# Nanobody substitutions against a pyridoxamine 5'-phosphate oxidase domain protein

The target surface covered by the binder was mostly helical, comprising the N-terminal helix, a helical stretch much later in the chain, and neighbouring loops. It belonged to a pyridoxamine 5'-phosphate oxidase N-terminal domain-containing protein from Bacillota, and the binder was a 123-residue nanobody (VHH).

Target sequence: MKKVLEVLGSVDVFYLATSVDGKPNVRPFDVHTDFEGKVYLVTKKQKNVYKELKENPYVAVARATGHGYFRIYGQLIEDDRREAREKMYNDNVELCKGKYEVDDETTAVFYFKDATLNLMEHGKDPIVIKF

Starting nanobody: AVQLQASGGGFVQPGGSLRLSCAASGFDVNDYAMGWFRQAPGKEREFVSAIGKFSVRTYYADSVKGRFTISRDNSKNTVYLQMNSLRAEDTATYYCAAALNNRVKDPGAYDYWGQGTQVTVSS

Folding the sequences together gives this model.
Amino acid sequence: MKKVLEVLGSVDVFYLATSVDGKPNVRPFDVHTDFEGKVYLVTKKQKNVYKELKENPYVAVARATGHGYFRIYGQLIEDDRREAREKMYNDNVELCKGKYEVDDETTAVFYFKDATLNLMEHGKDPIVIKF
Amino acid sequence: AVQLQASGGGFVQPGGSLRLSCAASGFDVNDYAMGWFRQAPGKEREFVSAIGKFSVRTYYADSVKGRFTISRDNSKNTVYLQMNSLRAEDTATYYCAAALNNRVKDPGAYDYWGQGTQVTVSS
Repeated sequence: MKKVLEVLGSVDVFYLATSVDGKPNVRPFDVHTDFEGKVYLVTKKQKNVYKELKENPYVAVARATGHGYFRIYGQLIEDDRREAREKMYNDNVELCKGKYEVDDETTAVFYFKDATLNLMEHGKDPIVIKF
Repeated sequence: AVQLQASGGGFVQPGGSLRLSCAASGFDVNDYAMGWFRQAPGKEREFVSAIGKFSVRTYYADSVKGRFTISRDNSKNTVYLQMNSLRAEDTATYYCAAALNNRVKDPGAYDYWGQGTQVTVSS
């Protein structure tokens, strides 16, 4: 858990891939937090990624780092509880205010389920973390 | 025991530079949001800069953007504030602080505070 948060926080954005009916889509994400031992992302219900995740929860993440890259494979599952949206907001006030409000009825948070992080750095053995 | 030790203050002419250091003990600086605040005599303590916990994301007050740079060195458990192009209005006591969350601009969110270091910019 701590290492996964460190890897996600080591970059300004990471790229989240979704797929519906065999057609892939990808976009940047940046805002994340931990809640109840899980890693959370945030989006808006009017975004295509929200609809894509509701149809197919299987995702991939990729991002280059200074000395390598990381990938994540797993599922993203919506958590519709107010407490989860509130944790995201409180941990990311400067990124969330005016955009991802706790009670705006359009903010949605998703957690990683059955996920694997692969961290590949030059000159080092791969790091593999299930979360 | 958690401690924050700020250092590097001093006297400098306008246009000069200083580097402040905030050495932490009792916790890892990457596990906390780390912030710099300043207070001039007769004024409220104000936000200067912060770096998020588990994050490369940095934040700056508008008055210091482009002149100040915050950084974190996890190997030395230390946060730095590089202050360039200093002005008379930057004169203040500078405090470093640590918070468990990323409410970085709110001084009320910071749980631990250093004792401060004086920066004086004089013509």

Nothing was measured in the lab: all structures and effects were computed predictions. Residues were numbered sequentially along each chain, without an antibody scheme. Each variant was built on and compared with the baseline, the best design so far. The first baseline was the starting nanobody, which could not be placed reliably on the target.

## 1. F54L and R57G

F54L and R57G, applied to the binder's CDR2, yielded a looser predicted binder. They removed an aromatic ring and a positive charge, but neither design had a dependable pose from which to explain the loss. The baseline stayed.

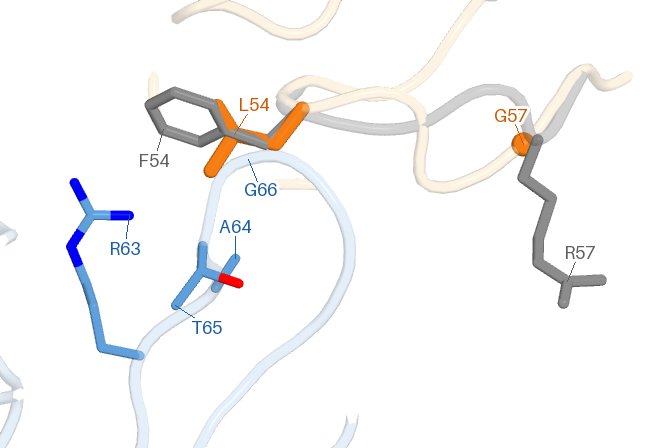
F54L and R57G near target R63, A64, T65 and G66, with the old binder laid onto the new pose, old side chains gray, new ones orange and target residues blue. The close-ups each come from a single predicted structure, whose polar contacts are dashed; the description keeps to bonds found in a majority of the models.

## 2. V56L and R57K

The V56L and R57K variant was predicted to lose affinity. Both CDR2 substitutions were conservative, and with the binder's placement still uncertain, no contact accounted for the result. The pair was dropped.

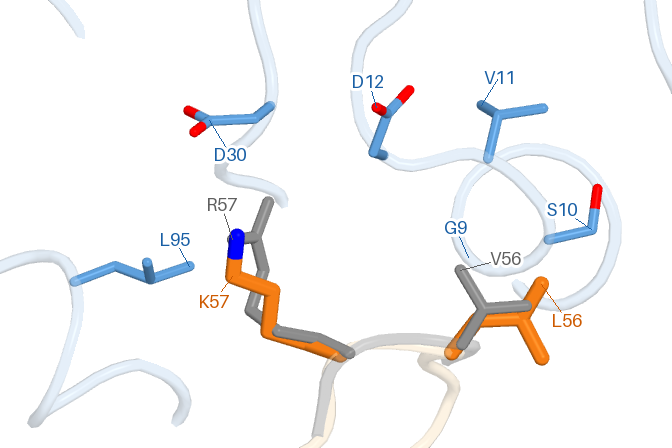
V56L and R57K with target G9, S10, V11, D12, D30 and L95.

## 3. N102S and R103Y

The computed effect of N102S and R103Y on binding was a reduction. In CDR3, an amide became a small hydroxyl side chain and a cation became an aromatic ring. No trustworthy pose showed why this hurt, and the baseline stood.

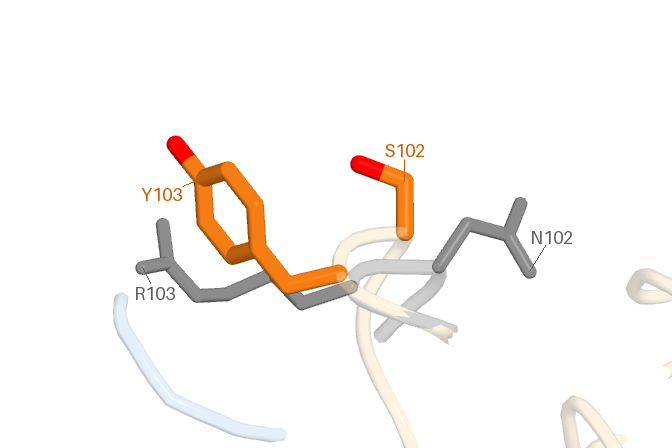
N102S and R103Y, with the old binder laid onto the new pose and no target residue close enough to draw.

## 4. D31W and S55L

In the model, D31W and S55L appeared to leave the nanobody worse at binding. Replacing small polar residues in CDR1 and CDR2 with bulky hydrophobic ones did not settle it on a site, and neither was kept.

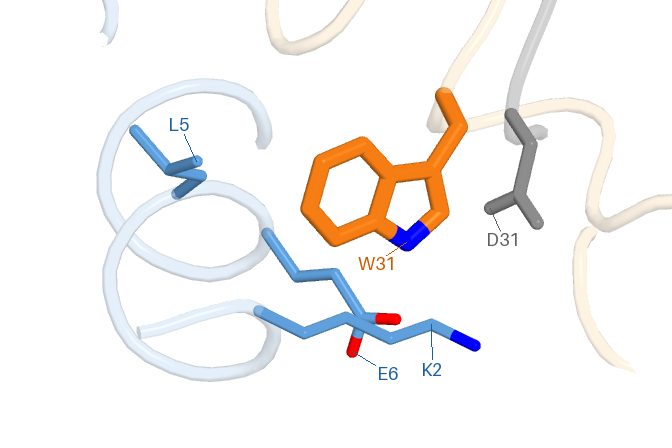
D31W with target K2, L5 and E6.

## 5. F54Y and V56I

F54Y and V56I yielded a tighter predicted binder, which became the baseline. CDR2 now had a defined place on the target. Binder Y54 lay against target K2, L5 and E6, while binder I56 rested on target S10 and V11 and formed a main-chain hydrogen bond with the G9 backbone.

Tyrosine plausibly suited a leucine flanked by charged residues, offering a ring with a polar tip. Isoleucine added nonpolar surface while retaining valine's branching. Their separate contributions were unknown.

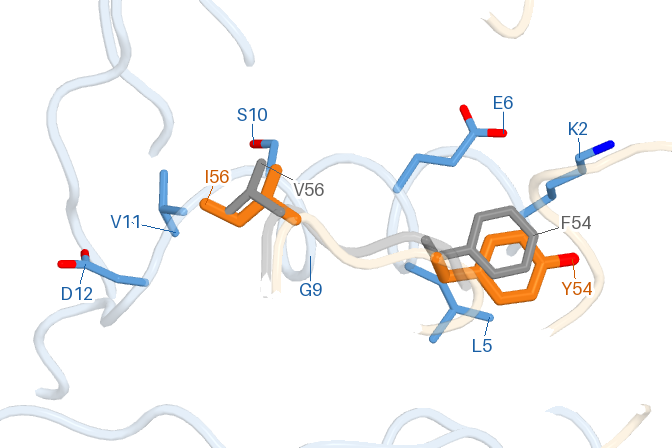
F54Y and V56I with target K2, L5, E6, G9, S10, V11 and D12.

## 6. G52L and N102G

The G52L and N102G variant was predicted to gain affinity by a large margin and was carried forward. In CDR2, G52 had made no lasting contact, whereas L52 grazed target D91 and N92. In CDR3, N102 had leaned on target D91 and hydrogen-bonded to its backbone; G102 instead bonded backbone to backbone with target N90.

Glycine may have let the loop fit the helix more closely, or leucine may have filled space beside it. The gain came despite binder K105 approaching the similarly charged target K97.

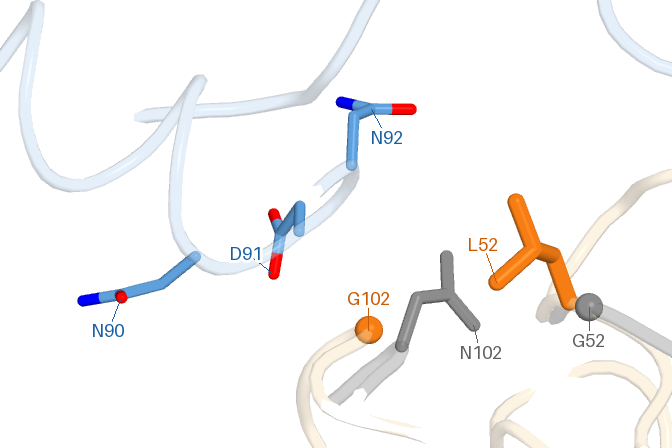
N102G and G52L with target N90, D91 and N92.

## 7. N30I and P107E

The modelled effect of N30I and P107E on binding was an improvement, and both were retained. In CDR1, N30's hydrogen bond to target E6 gave way to light contact between I30 and target K2 and E6. CDR3 position 107 had no persistent contact in either form.

Elsewhere, binder K53 settled against target D91, and binder K105 no longer sat close to target K97. The benefit may therefore have been indirect, through better placement of charges.

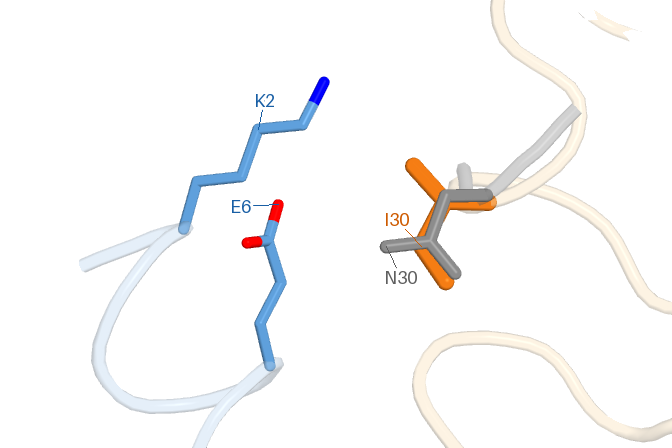
N30I with target K2 and E6.

## 8. I56D and Y59R

In the model, I56D and Y59R appeared to leave the nanobody far worse at binding. Binder I56 had covered target S10, V11 and D12 and bonded to G9, while binder Y59 had rested on target E94. The variant had no reliable pose and was discarded.

An aspartate beside target D12 could have brought repulsion while removing nonpolar contact, although losing the Y59 ring may also have mattered.

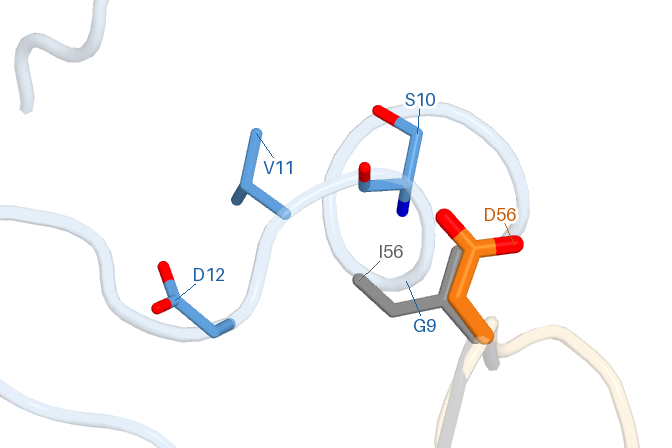
I56D with target G9, S10, V11 and D12, the variant laid onto the earlier design's pose.

## 9. Y54N and K105T

Y54N and K105T yielded a much looser predicted binder and were rejected. The pose changed, and binder N54 kept none of the tyrosine's contacts with target K2, L5 and E6. In CDR3, K105 had formed a salt bridge with target E94, whereas T105 touched and hydrogen-bonded to target E6. The pair probably removed an anchor from each helical region at once.

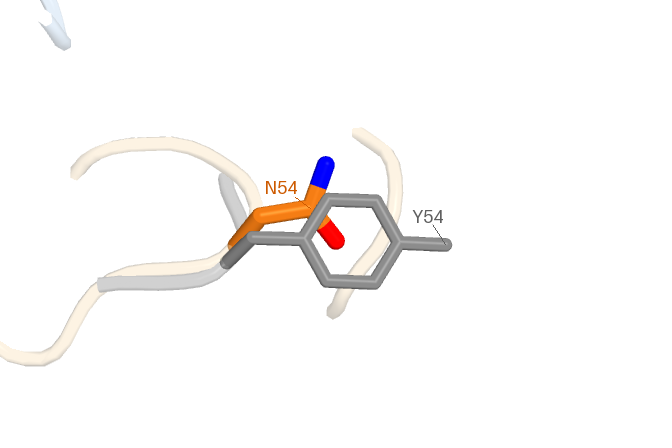
Y54N, with the old binder laid onto the new pose and no target residue near enough to draw.

## 10. L52V and R103I

The L52V and R103I variant was predicted to lose affinity, so the baseline remained. The shorter binder V52 still brushed target D91 but no longer reached N92. Binder I103 preserved arginine's contact with target V93 but lacked its hydrogen bond to N90. Either loss could have contributed.

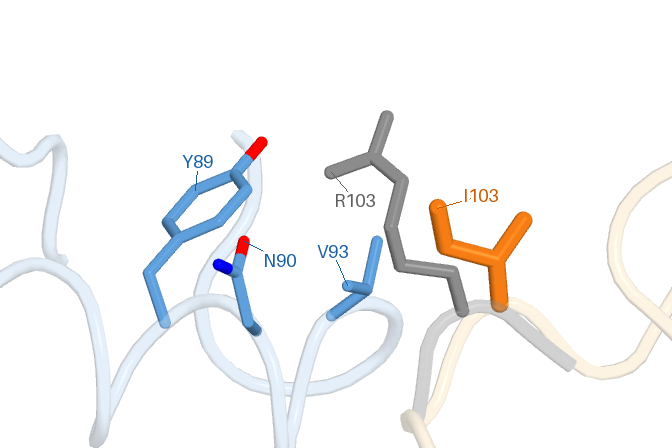
R103I with target Y89, N90 and V93.

## 11. L100S and R103Y

Against the baseline, the computed effect of L100S and R103Y on binding was an improvement, and both were adopted. Binder position 100 only skimmed target D91 before and after. Binder Y103 kept the hydrogen bond to target N90 and the contact with V93, and also lay against N90.

Tyrosine may have helped by combining a polar group with a broad face, though its effect was not isolated. R103Y had also been in the poorer variant 3, with a different partner and baseline.

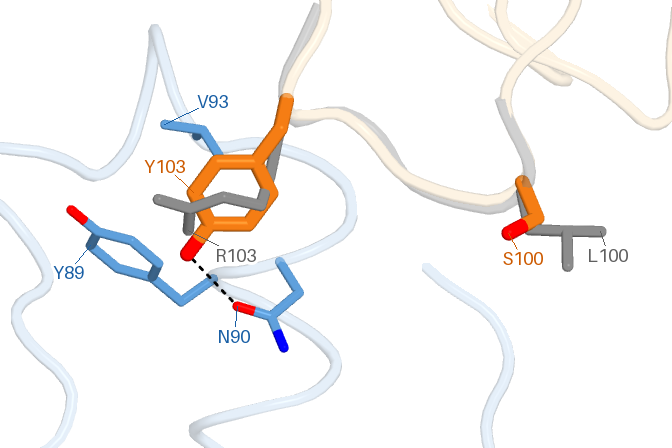
R103Y and L100S with target Y89, N90 and V93.

## 12. V104I and K105R

In the model, V104I and K105R appeared to leave binding no better or worse. Binder I104 reached target E94, where valine had made no regular contact. Binder R105 kept the salt bridge to E94 but lost lysine's close packing against it. The changes may have cancelled, and the baseline was unchanged.

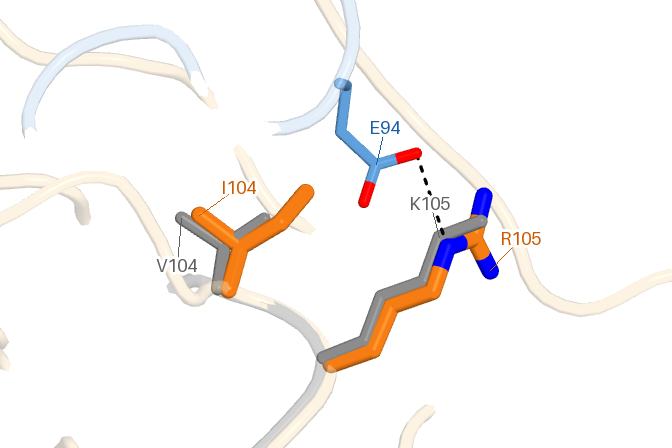
K105R and V104I with target E94.

## 13. R57K and K105R

R57K and K105R yielded a looser predicted binder and were set aside. Binder K57 preserved arginine's hydrogen bond to the target D12 backbone, salt bridge with D30 and contact with L95, and added packing against D30. Binder R105, however, only grazed target E94, without a salt bridge.

Binder Y103 and V104 gained contact with target E94, but Y103 lost its hydrogen bond and packing with target N90. This CDR3 rearrangement seemed the likelier cause.

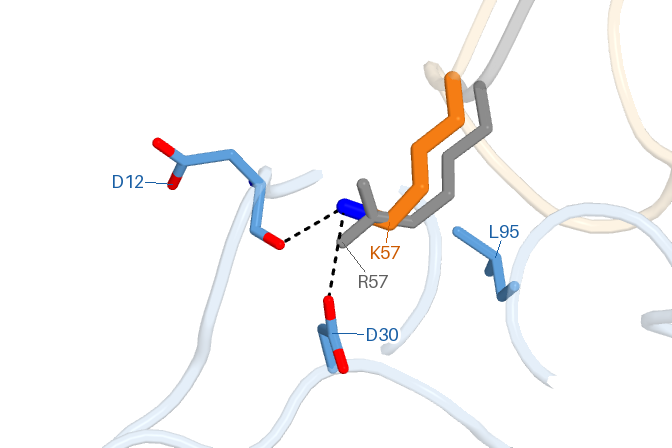
R57K with target D12, D30 and L95.

## 14. Y54D and S55H

The Y54D and S55H variant was predicted to lose affinity heavily and was not kept. Binder Y54 had covered target K2, L5 and E6 and made a backbone hydrogen bond to H32, while binder S55 had lightly touched target G9. Afterwards, the nanobody could not be placed with confidence.

Exchanging the ring for a negative charge near target E6 was a plausible cause, though histidine might also have crowded target G9.

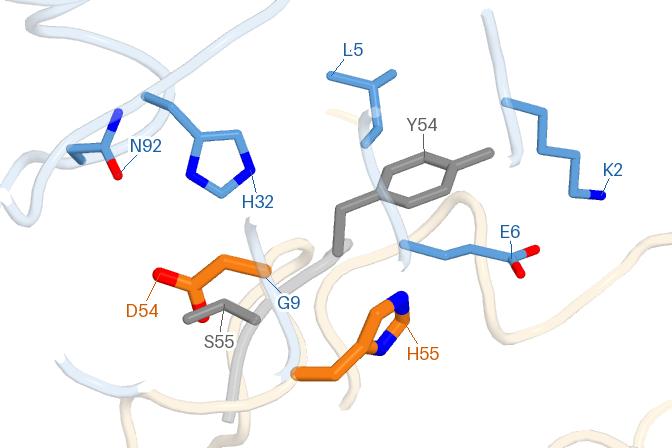
Y54D and S55H with target K2, L5, E6, G9, H32 and N92, the variant laid onto the earlier design's pose.

## 15. A33S and R57K

The predicted effect of A33S and R57K on binding was an improvement, and both were kept. CDR1 position 33 made no sustained target contact in either form, and binder K57 reproduced arginine's interactions with target D12, D30 and L95. The contacts did not explain the gain. R57K had also appeared in two poorer variants, so lysine could not be credited alone.

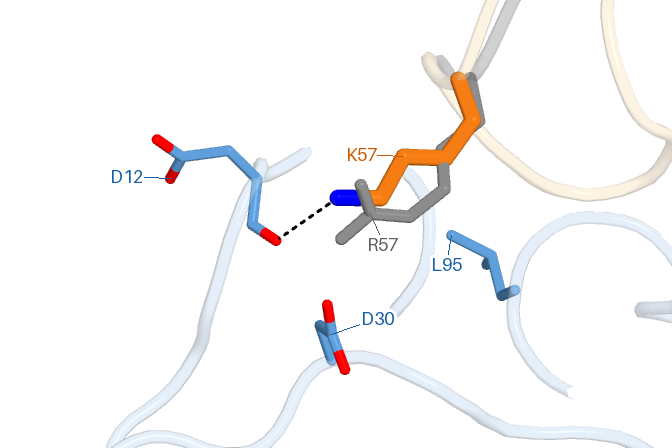
R57K with target D12, D30 and L95.

## The final design and the target's preferences

Variant 15 was the best design, with a confidently modelled interface and far better predicted binding than the start. It carried N30I, A33S, G52L, F54Y, V56I, R57K, L100S, N102G, R103Y and P107E.

Final nanobody: AVQLQASGGGFVQPGGSLRLSCAASGFDVIDYSMGWFRQAPGKEREFVSAILKYSIKTYYADSVKGRFTISRDNSKNTVYLQMNSLRAEDTATYYCAAASNGYVKDEGAYDYWGQGTQVTVSS

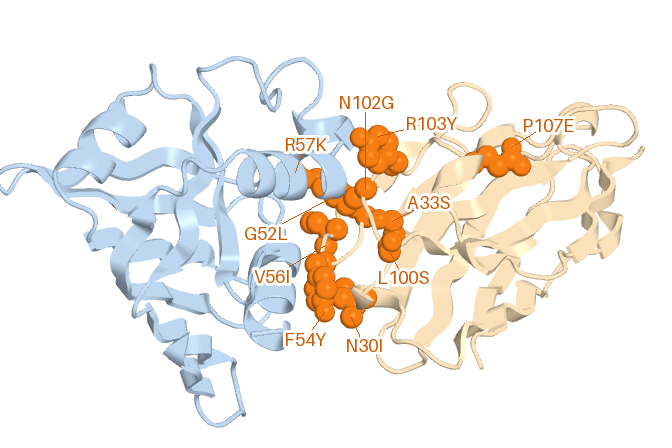
The whole final complex, with the target pale blue, the binder pale orange and side chains that differ from the start as orange spheres.

The predictions favored an interface carried by CDR2 and CDR3. In CDR2, this meant tyrosine at 54 against the target's N-terminal helix, isoleucine at 56 along the following loop, a positive residue at 57 for target D30, and tyrosine at 59 against target E94. In CDR3, they favored glycine at 102 (introduced with CDR2 L52), a side chain at 103 able both to pack and to hydrogen-bond with target N90, and lysine at 105 for target E94. Further salt bridges joined binder D28 and D31 to target K2, and binder K53 to target D91.

Because substitutions came in pairs, these preferences remained inferences. The predictions argued against variants that put short polar or acidic residues at binder 54 or 56, or that gave up the hydrogen bond from binder 103 to target N90 or the salt bridge to target E94.